Engineer: The target is a Lactococcus DNA endonuclease I-HmuI-like NUMOD-like domain-containing protein: MTTWTDEMKAQVSKKWLNPFIVLDYKDDVVGVYRNSKQCERENEFGFSSMGIRNCLNGRAKTHKGFRFEKISIELYKESTGEE

The starting nanobody is: EVQLVESGGGLVQAGGSLRLFCAASGFDVDFGENAWLRQAPGKRREWVADIVLRNRVRYADSVKDRFTISRDNAKNTVSLQMNSLKPEDTAIYFCARRERLVPGFYGREDEFYDYWGQGTQVTVSS

Backbone model:
């Protein structure tokens, strides 16, 4: 079993962060999430990871009436205070 | 220490304009959420406009196309330009700030703001 170095942990942390915002029909931001699995777990609108990812990759424009827009890891960290 | 001080309020005739300023200290206005809210006599405080995620500006429907929120990084201020004022815009206007968006659902109620100014009165006469 390979022990993770600090550099490998930093790289995996960046890969696990795939952040995005959720926009309602008025284009108002209604949420910010670390990744689609977090959003699937925590949302109250019935969002699924597949529906979210389809919007983020451009295969769909909306999911359950909402838009989903990728943001940079830098913007996410500065907005949420995560390290 | 974070402090917010509003200014620029006053009495103006309907159809006129005012520009409000929020002088900020203890943080950089380029980051976090900076908002304007207002409270009319006998009413609940309501959200008016904000800047979030560095560059996204949003407005309440009642002020859209009449009000413009902006910031001046050199002076570390947030401004609210208010045009085409109506008597219904009469209220105490507050500058407020949330330092961090919590991952998850994003709310705009009073309880979500960390810091508040003391408010500046805007009175619009007919």

How does it sit, numbering each chain sequentially?

Analyst: Every structure and binding effect here is computed by a model, not measured. In CDR3, binder Gly104 and Tyr106 form backbone hydrogen bonds with target strand residues Val32 and Val30. In CDR2, Leu53 rests on a hydrophobic patch, while Arg54 and Arg56 form salt bridges with target Glu78 and Glu69.

Engineer: What about binder Arg54, Arg58 and Gly104 all to Leu?

Analyst: Arg54 pairs with target Glu78; Arg58 and Gly104 bond to the target's backbone at Val29 and Val32. The trial is predicted to diminish binding greatly. No reliable pose emerges, but leucine cannot replace arginine's polar interactions.

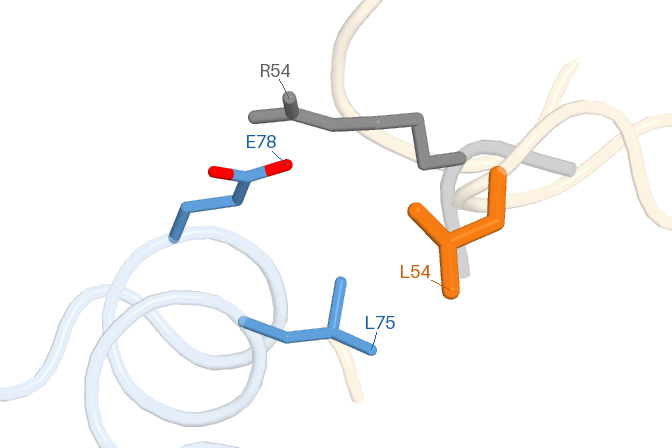
Arg54 to Leu, overlaid on the earlier pose, with the old side chain gray, the new orange, and target Leu75 and Glu78 blue. Dashes in these pictures mark polar contacts in a single prediction; the text goes by what most predictions agree on, which may be fewer bonds.

Engineer: And Gly104 to Leu alone?

Analyst: Replacing this partner of target Val32 makes the nanobody less likely to bind, by the model. Its placement is uncertain; leucine may crowd the strand.

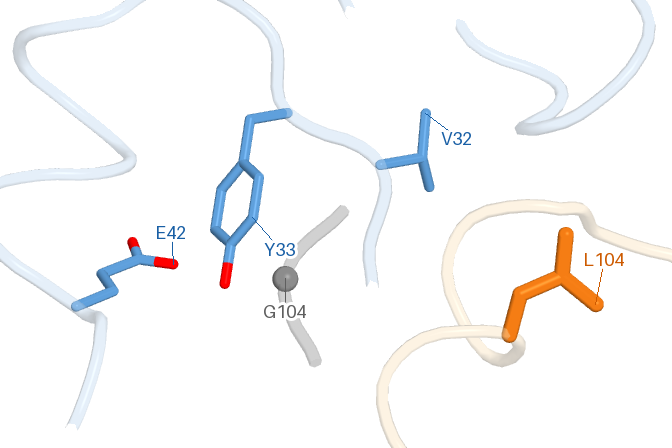
Gly104 to Leu, overlaid on the earlier pose near target Val32, Tyr33 and Glu42.

Engineer: Arg56 to Pro with Phe105 to Met?

Analyst: Arg56 contacts target Ile21 and Glu69, and Phe105 meets target Phe45. The pair is predicted to diminish binding, with no dependable pose. Losing either the charge or the aromatic ring could matter.

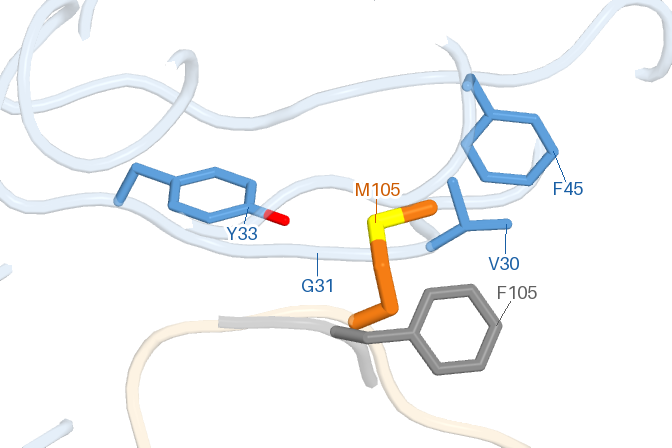
Phe105 to Met near target Val30, Tyr33 and Phe45.

Engineer: Arg54 to Glu, Arg56 to His and Gly104 to Asn?

Analyst: These hold target Glu78, Glu69 and Val32, respectively. By the model, the variant is far less likely to bind. Its geometry is unresolved, though the new glutamate could repel target Glu78.

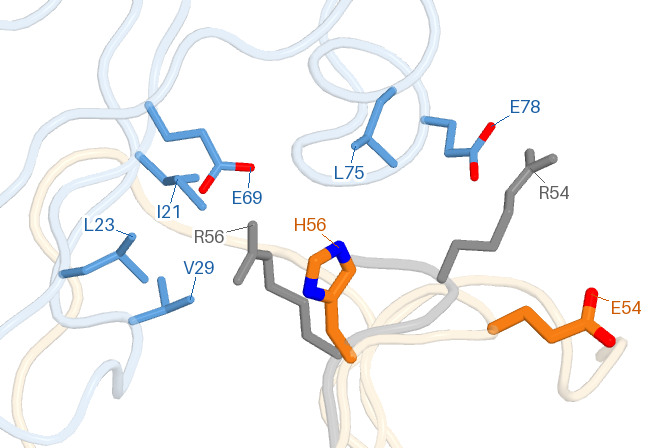
Arg54 to Glu and Arg56 to His, overlaid on the earlier pose near target Glu69 and Glu78.

Engineer: Phe31 to Gly with Arg100 to Tyr?

Analyst: Phe31, in CDR1, leans on target Glu78, and Arg100 on target Thr80 and Gly81. Predicted binding is about unchanged. Tyr100 keeps those neighbours, Gly31 has no stable partner, and binder Leu101 stops packing against target Ser79. The phenyl ring seems dispensable.

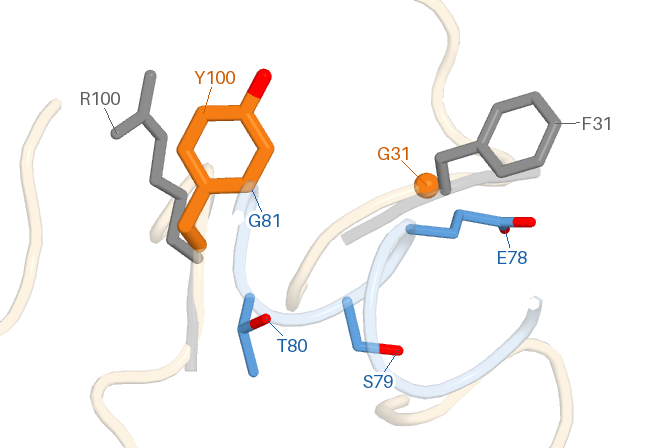
Phe31 to Gly and Arg100 to Tyr near target Glu78, Thr80 and Gly81.

Engineer: Phe31 to Ile, Leu53 to Asn and Arg100 to Pro?

Analyst: Leu53 covers target Ile21, Val29 and Leu75; the others touch target Glu78, Thr80 and Gly81. This is predicted to diminish binding sharply, leaving no trustworthy pose. Asparagine may suit the greasy patch poorly, or proline may distort CDR3.

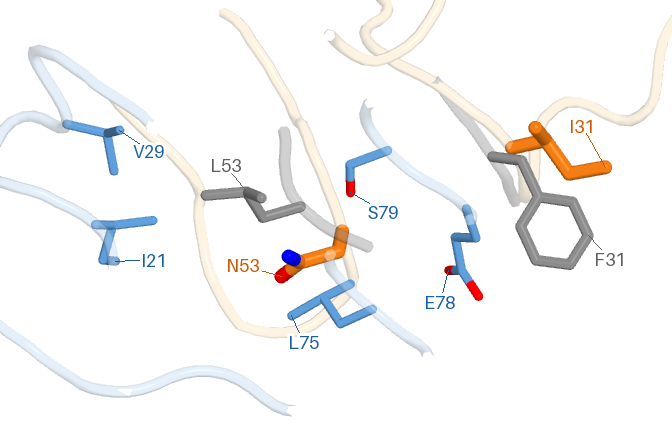
Leu53 to Asn and Phe31 to Ile, overlaid on the earlier pose near target Ile21, Val29, Leu75 and Glu78.

Engineer: Phe31 to Gly with Tyr106 to Arg?

Analyst: Phe31 meets target Glu78, and Tyr106 lies along target Val29 and Val30. The design is about as likely to bind, by the model. Arg106 keeps tyrosine's contacts and adds a hydrogen bond to the target's Val29 backbone, suggesting a ring is optional here.

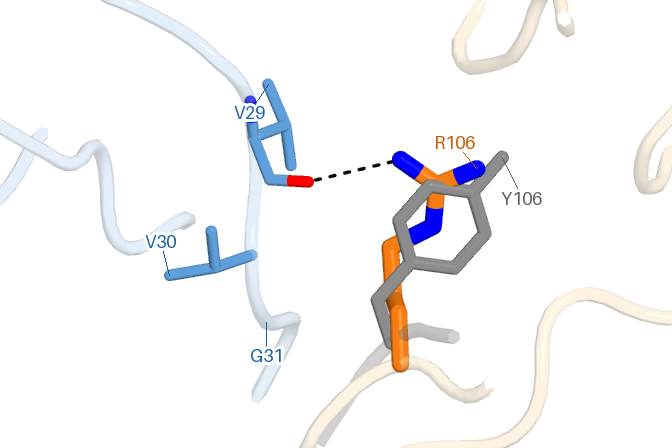
Tyr106 to Arg beside target Val29, Val30 and Gly31.

Engineer: Phe31 to Gly, Arg100 to Tyr and Val102 to Pro?

Analyst: The first two contact target Glu78, Thr80 and Gly81, while Val102 grazes target Val32. The trial is predicted to boost binding and replaces the start as the running best. Pro102 also just grazes Val32. Since the other two substitutions were neutral together, proline makes the difference here, perhaps by stiffening CDR3.

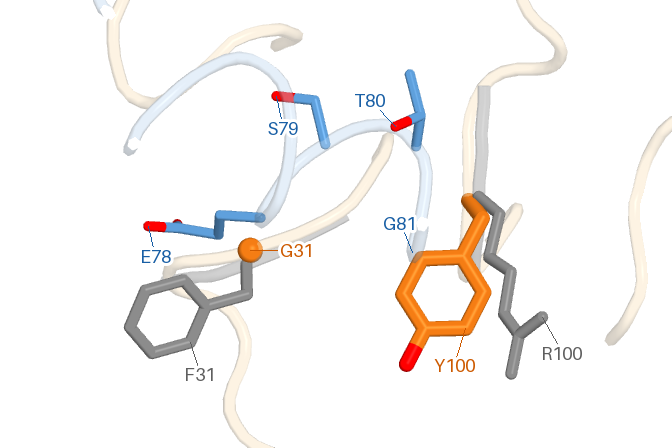
Phe31 to Gly and Arg100 to Tyr beside target Glu78 through Gly81.

Engineer: From there, Pro103 to Arg and Tyr106 to Pro?

Analyst: Pro103 touches target Thr80, and Tyr106 pairs its backbone with target Val30. The variant is much less likely to bind, by the model, and cannot be placed reliably. Proline lacks an amide hydrogen, so it may disrupt the strand pairing.

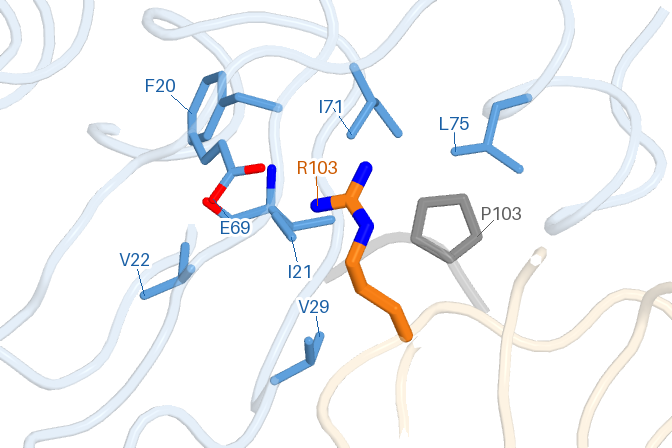
Pro103 to Arg, overlaid on the earlier pose near target Ile21, Val29 and Glu69.

Engineer: Phe105 to Ser with Tyr106 to Arg?

Analyst: Both old residues rest against target Val30. The pair is predicted to diminish binding greatly, with no clear pose. Arg106 was tolerated earlier, so suspicion falls on the small, polar Ser105, although the background differs.

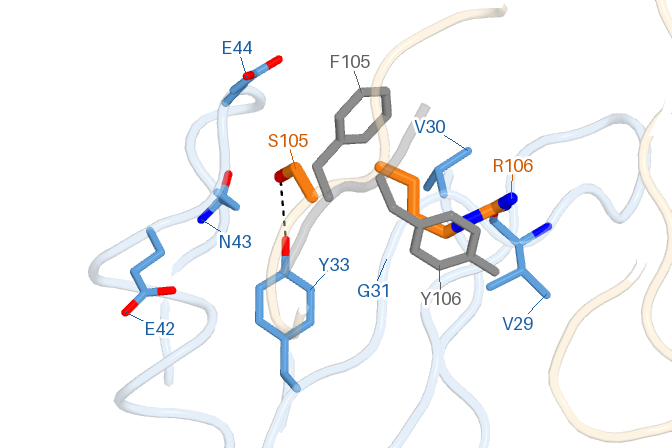
Phe105 to Ser and Tyr106 to Arg near target Val29, Val30 and Tyr33.

Engineer: Glu33 to Leu?

Analyst: This CDR1 glutamate has no consistent target contact. The substitution is predicted to boost binding and joins the running best. Leu33 has none either, but CDR3 contacts shift: Leu101 gains target Val32, Pro103 trades target Thr80 for Tyr33, and Phe105 bonds to the target's Val30 backbone. Binder Gly104 loses its backbone bond, and Leu53 leaves target Ile21. The effect looks indirect, perhaps through loop positioning.

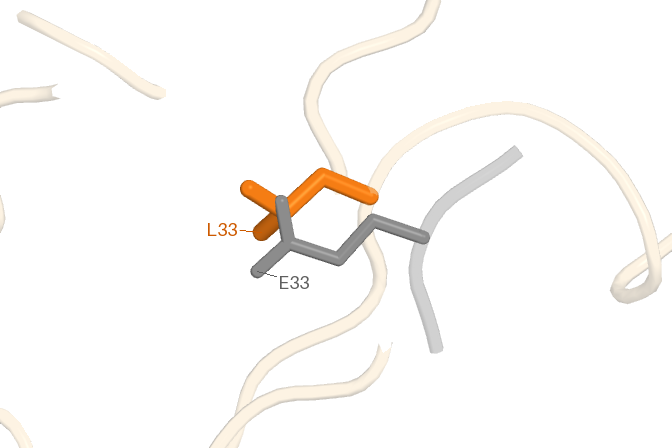
Glu33 to Leu, with no target residue close enough to draw.

Engineer: Pro103 to Val, Gly104 to Ile and Phe105 to Glu?

Analyst: Pro103 now meets target Tyr33 and Gln38, Gly104 skims the strand, and Phe105 holds target Val30. By the model, this variant is far less likely to bind. No convincing pose results; Glu105 may be unwelcome on a hydrophobic surface bordered by acids.

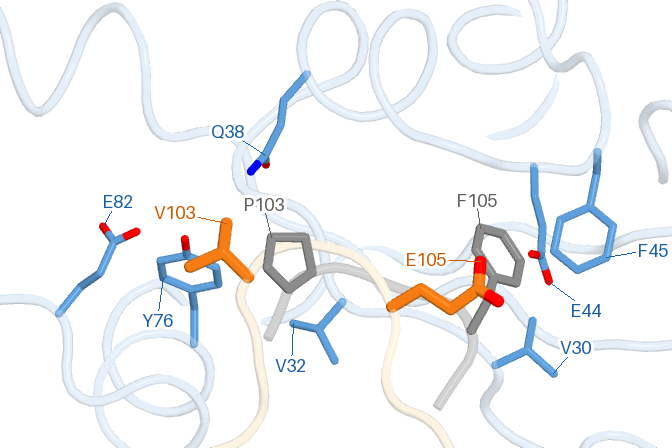
Pro103 to Val and Phe105 to Glu near target Val30, Gln38, Glu44 and Phe45.

Engineer: Gly104 to Val?

Analyst: The glycine brushes target Val30 through Tyr33. Predicted binding holds level, and Val104 reaches target Glu44. With its backbone bond already gone, this position may have more room.

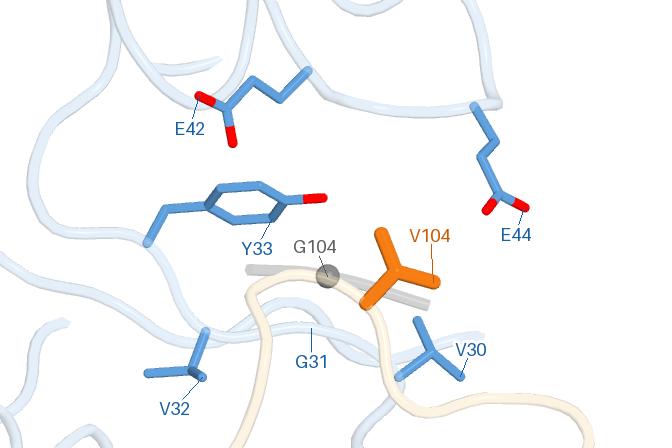
Gly104 to Val near target Val30, Tyr33 and Glu44.

Engineer: Arg54 to Val with Glu99 to His?

Analyst: Arg54 contacts target Leu75 and Glu78, while Glu99 just reaches target Ser79. Modelled binding hardly moves. Val54 loses the salt bridge and His99 stays peripheral, so that bridge seems dispensable here, unless the substitutions offset each other.

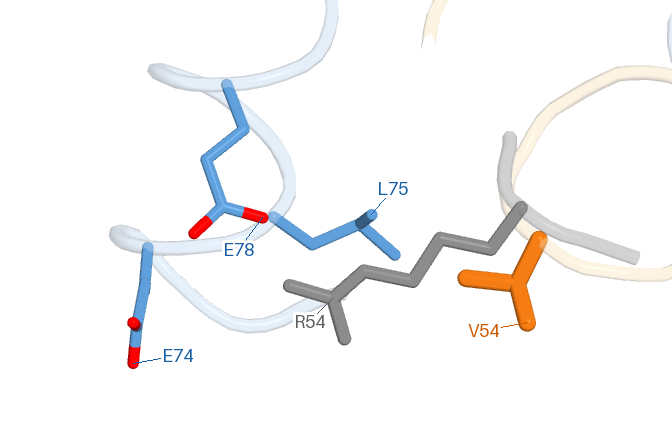
Arg54 to Val near target Glu74, Leu75 and Glu78.

Engineer: Phe105 to Val?

Analyst: Phe105 both packs against and bonds to target Val30. Valine is predicted to diminish binding. It keeps the backbone bond but leans on target Phe45 instead, and binder Leu101 loses its packing against target Ser79. A smaller side chain probably covers the strand less well.

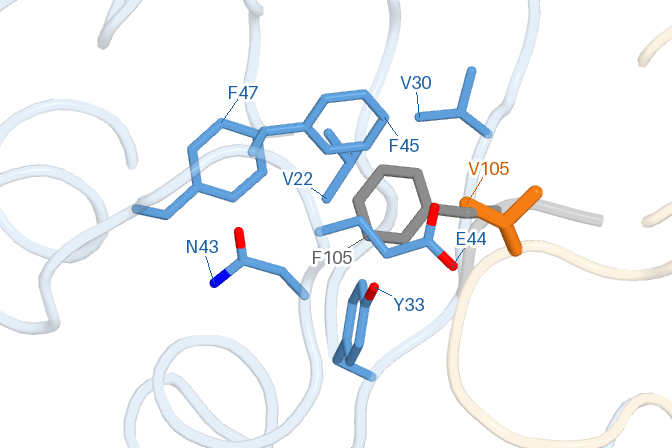
Phe105 to Val near target Val30, Tyr33 and Phe45.

Engineer: Gly31 to Phe, Arg56 to His and Gly104 to Pro?

Analyst: Both glycines make only glancing contact, while Arg56 meets target Ile21, Val29 and Glu69. The variant is about equally likely to bind, by the model. His56 keeps the packing without the salt bridge. Phe31 regains target Glu78 and Leu53 regains target Ile21, which may compensate.

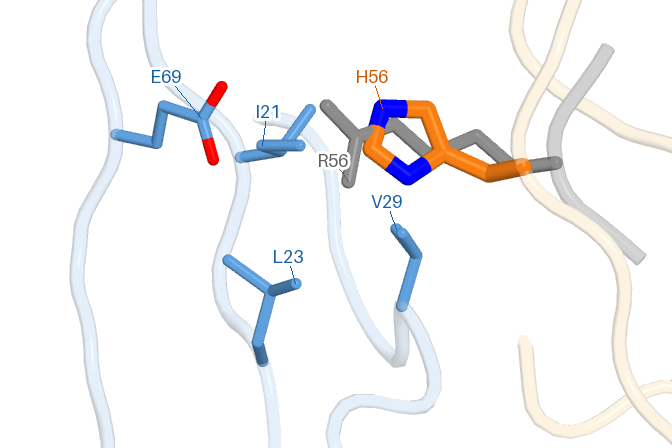
Arg56 to His near target Ile21, Val29 and Glu69.

Engineer: Arg54 to Lys with Gly104 to Ser?

Analyst: Arg54 engages target Leu75 and Glu78, and Gly104 skims the strand. This design is more likely to bind, by the model, and becomes the running best. Lys54 keeps both partners, while Ser104 lightly touches the strand and target Glu44. The contacts don't explain the gain, and neither substitution is isolated.

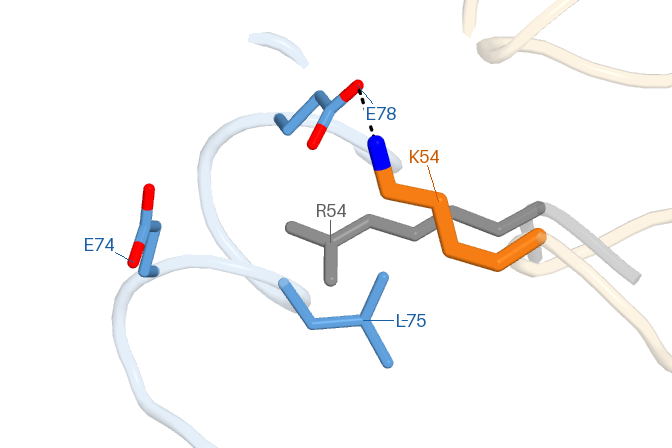
Arg54 to Lys near target Glu74, Leu75 and Glu78.

Engineer: Asp30 to Arg, Arg56 to His and Arg98 to Ile?

Analyst: Asp30 sits near the like-charged target Glu78, Arg56 pairs with target Glu69, and Arg98 has no regular target partner. The trial is predicted to diminish binding greatly. Arg30 scarcely reaches Glu78, and binder positions 54 and 56 both lose their salt bridges. That double loss may be responsible, or Arg98 may support CDR3 internally.

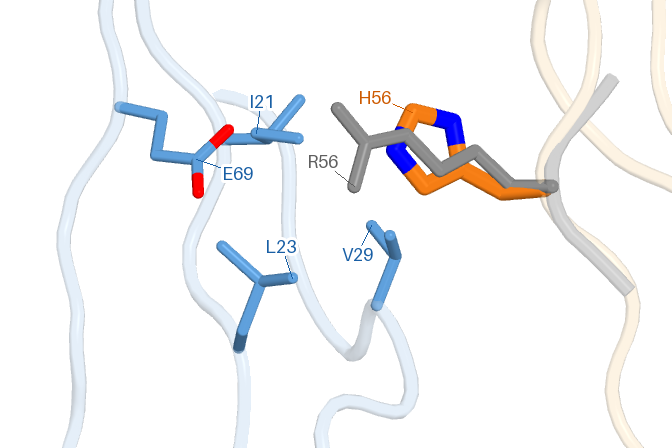
Arg56 to His beside target Ile21, Leu23, Val29 and Glu69.

Engineer: Which design is best overall?

Analyst: The one carrying Gly31, Leu33, Lys54, Tyr100, Pro102 and Ser104. Its interface is confidently predicted, and by the model it is far more likely to bind than the start: EVQLVESGGGLVQAGGSLRLFCAASGFDVDGGLNAWLRQAPGKRREWVADIVLKNRVRYADSVKDRFTISRDNAKNTVSLQMNSLKPEDTAIYFCARREYLPPSFYGREDEFYDYWGQGTQVTVSS

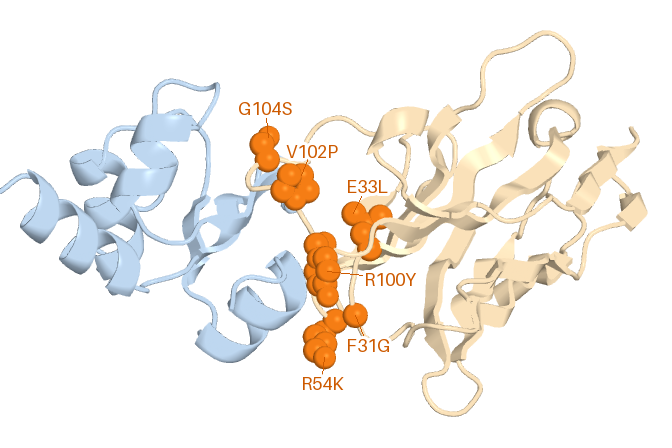
The final complex, with the target pale blue, the binder pale orange and side chains that differ from the start as orange spheres.

Engineer: What does this target want from a binder?

Analyst: The predictions favor a CDR3 that pairs with the target's strand, Pro103 bonding to target Val32 and a large hydrophobic Phe105 to target Val30. Around them, Leu101 packs against target Val32, Tyr100 against target Thr80 and Gly81, and Tyr106 against target Asp24, Val30 and Phe45. Binder Pro102 and Leu33 appear to help indirectly.

In CDR2, they favor hydrophobic Leu53 against target Val29 and Leu75, Arg58 bonding to the target's Val29 backbone, and positive residues at 54 and 56 facing target Glu78 and Glu69. They argue against losing both salt bridges, shrinking Phe105 or, less certainly, putting proline at binder position 106. Position 104 depends on context: leucine is disfavored in the starting loop, while valine, proline and serine fit the rearranged one.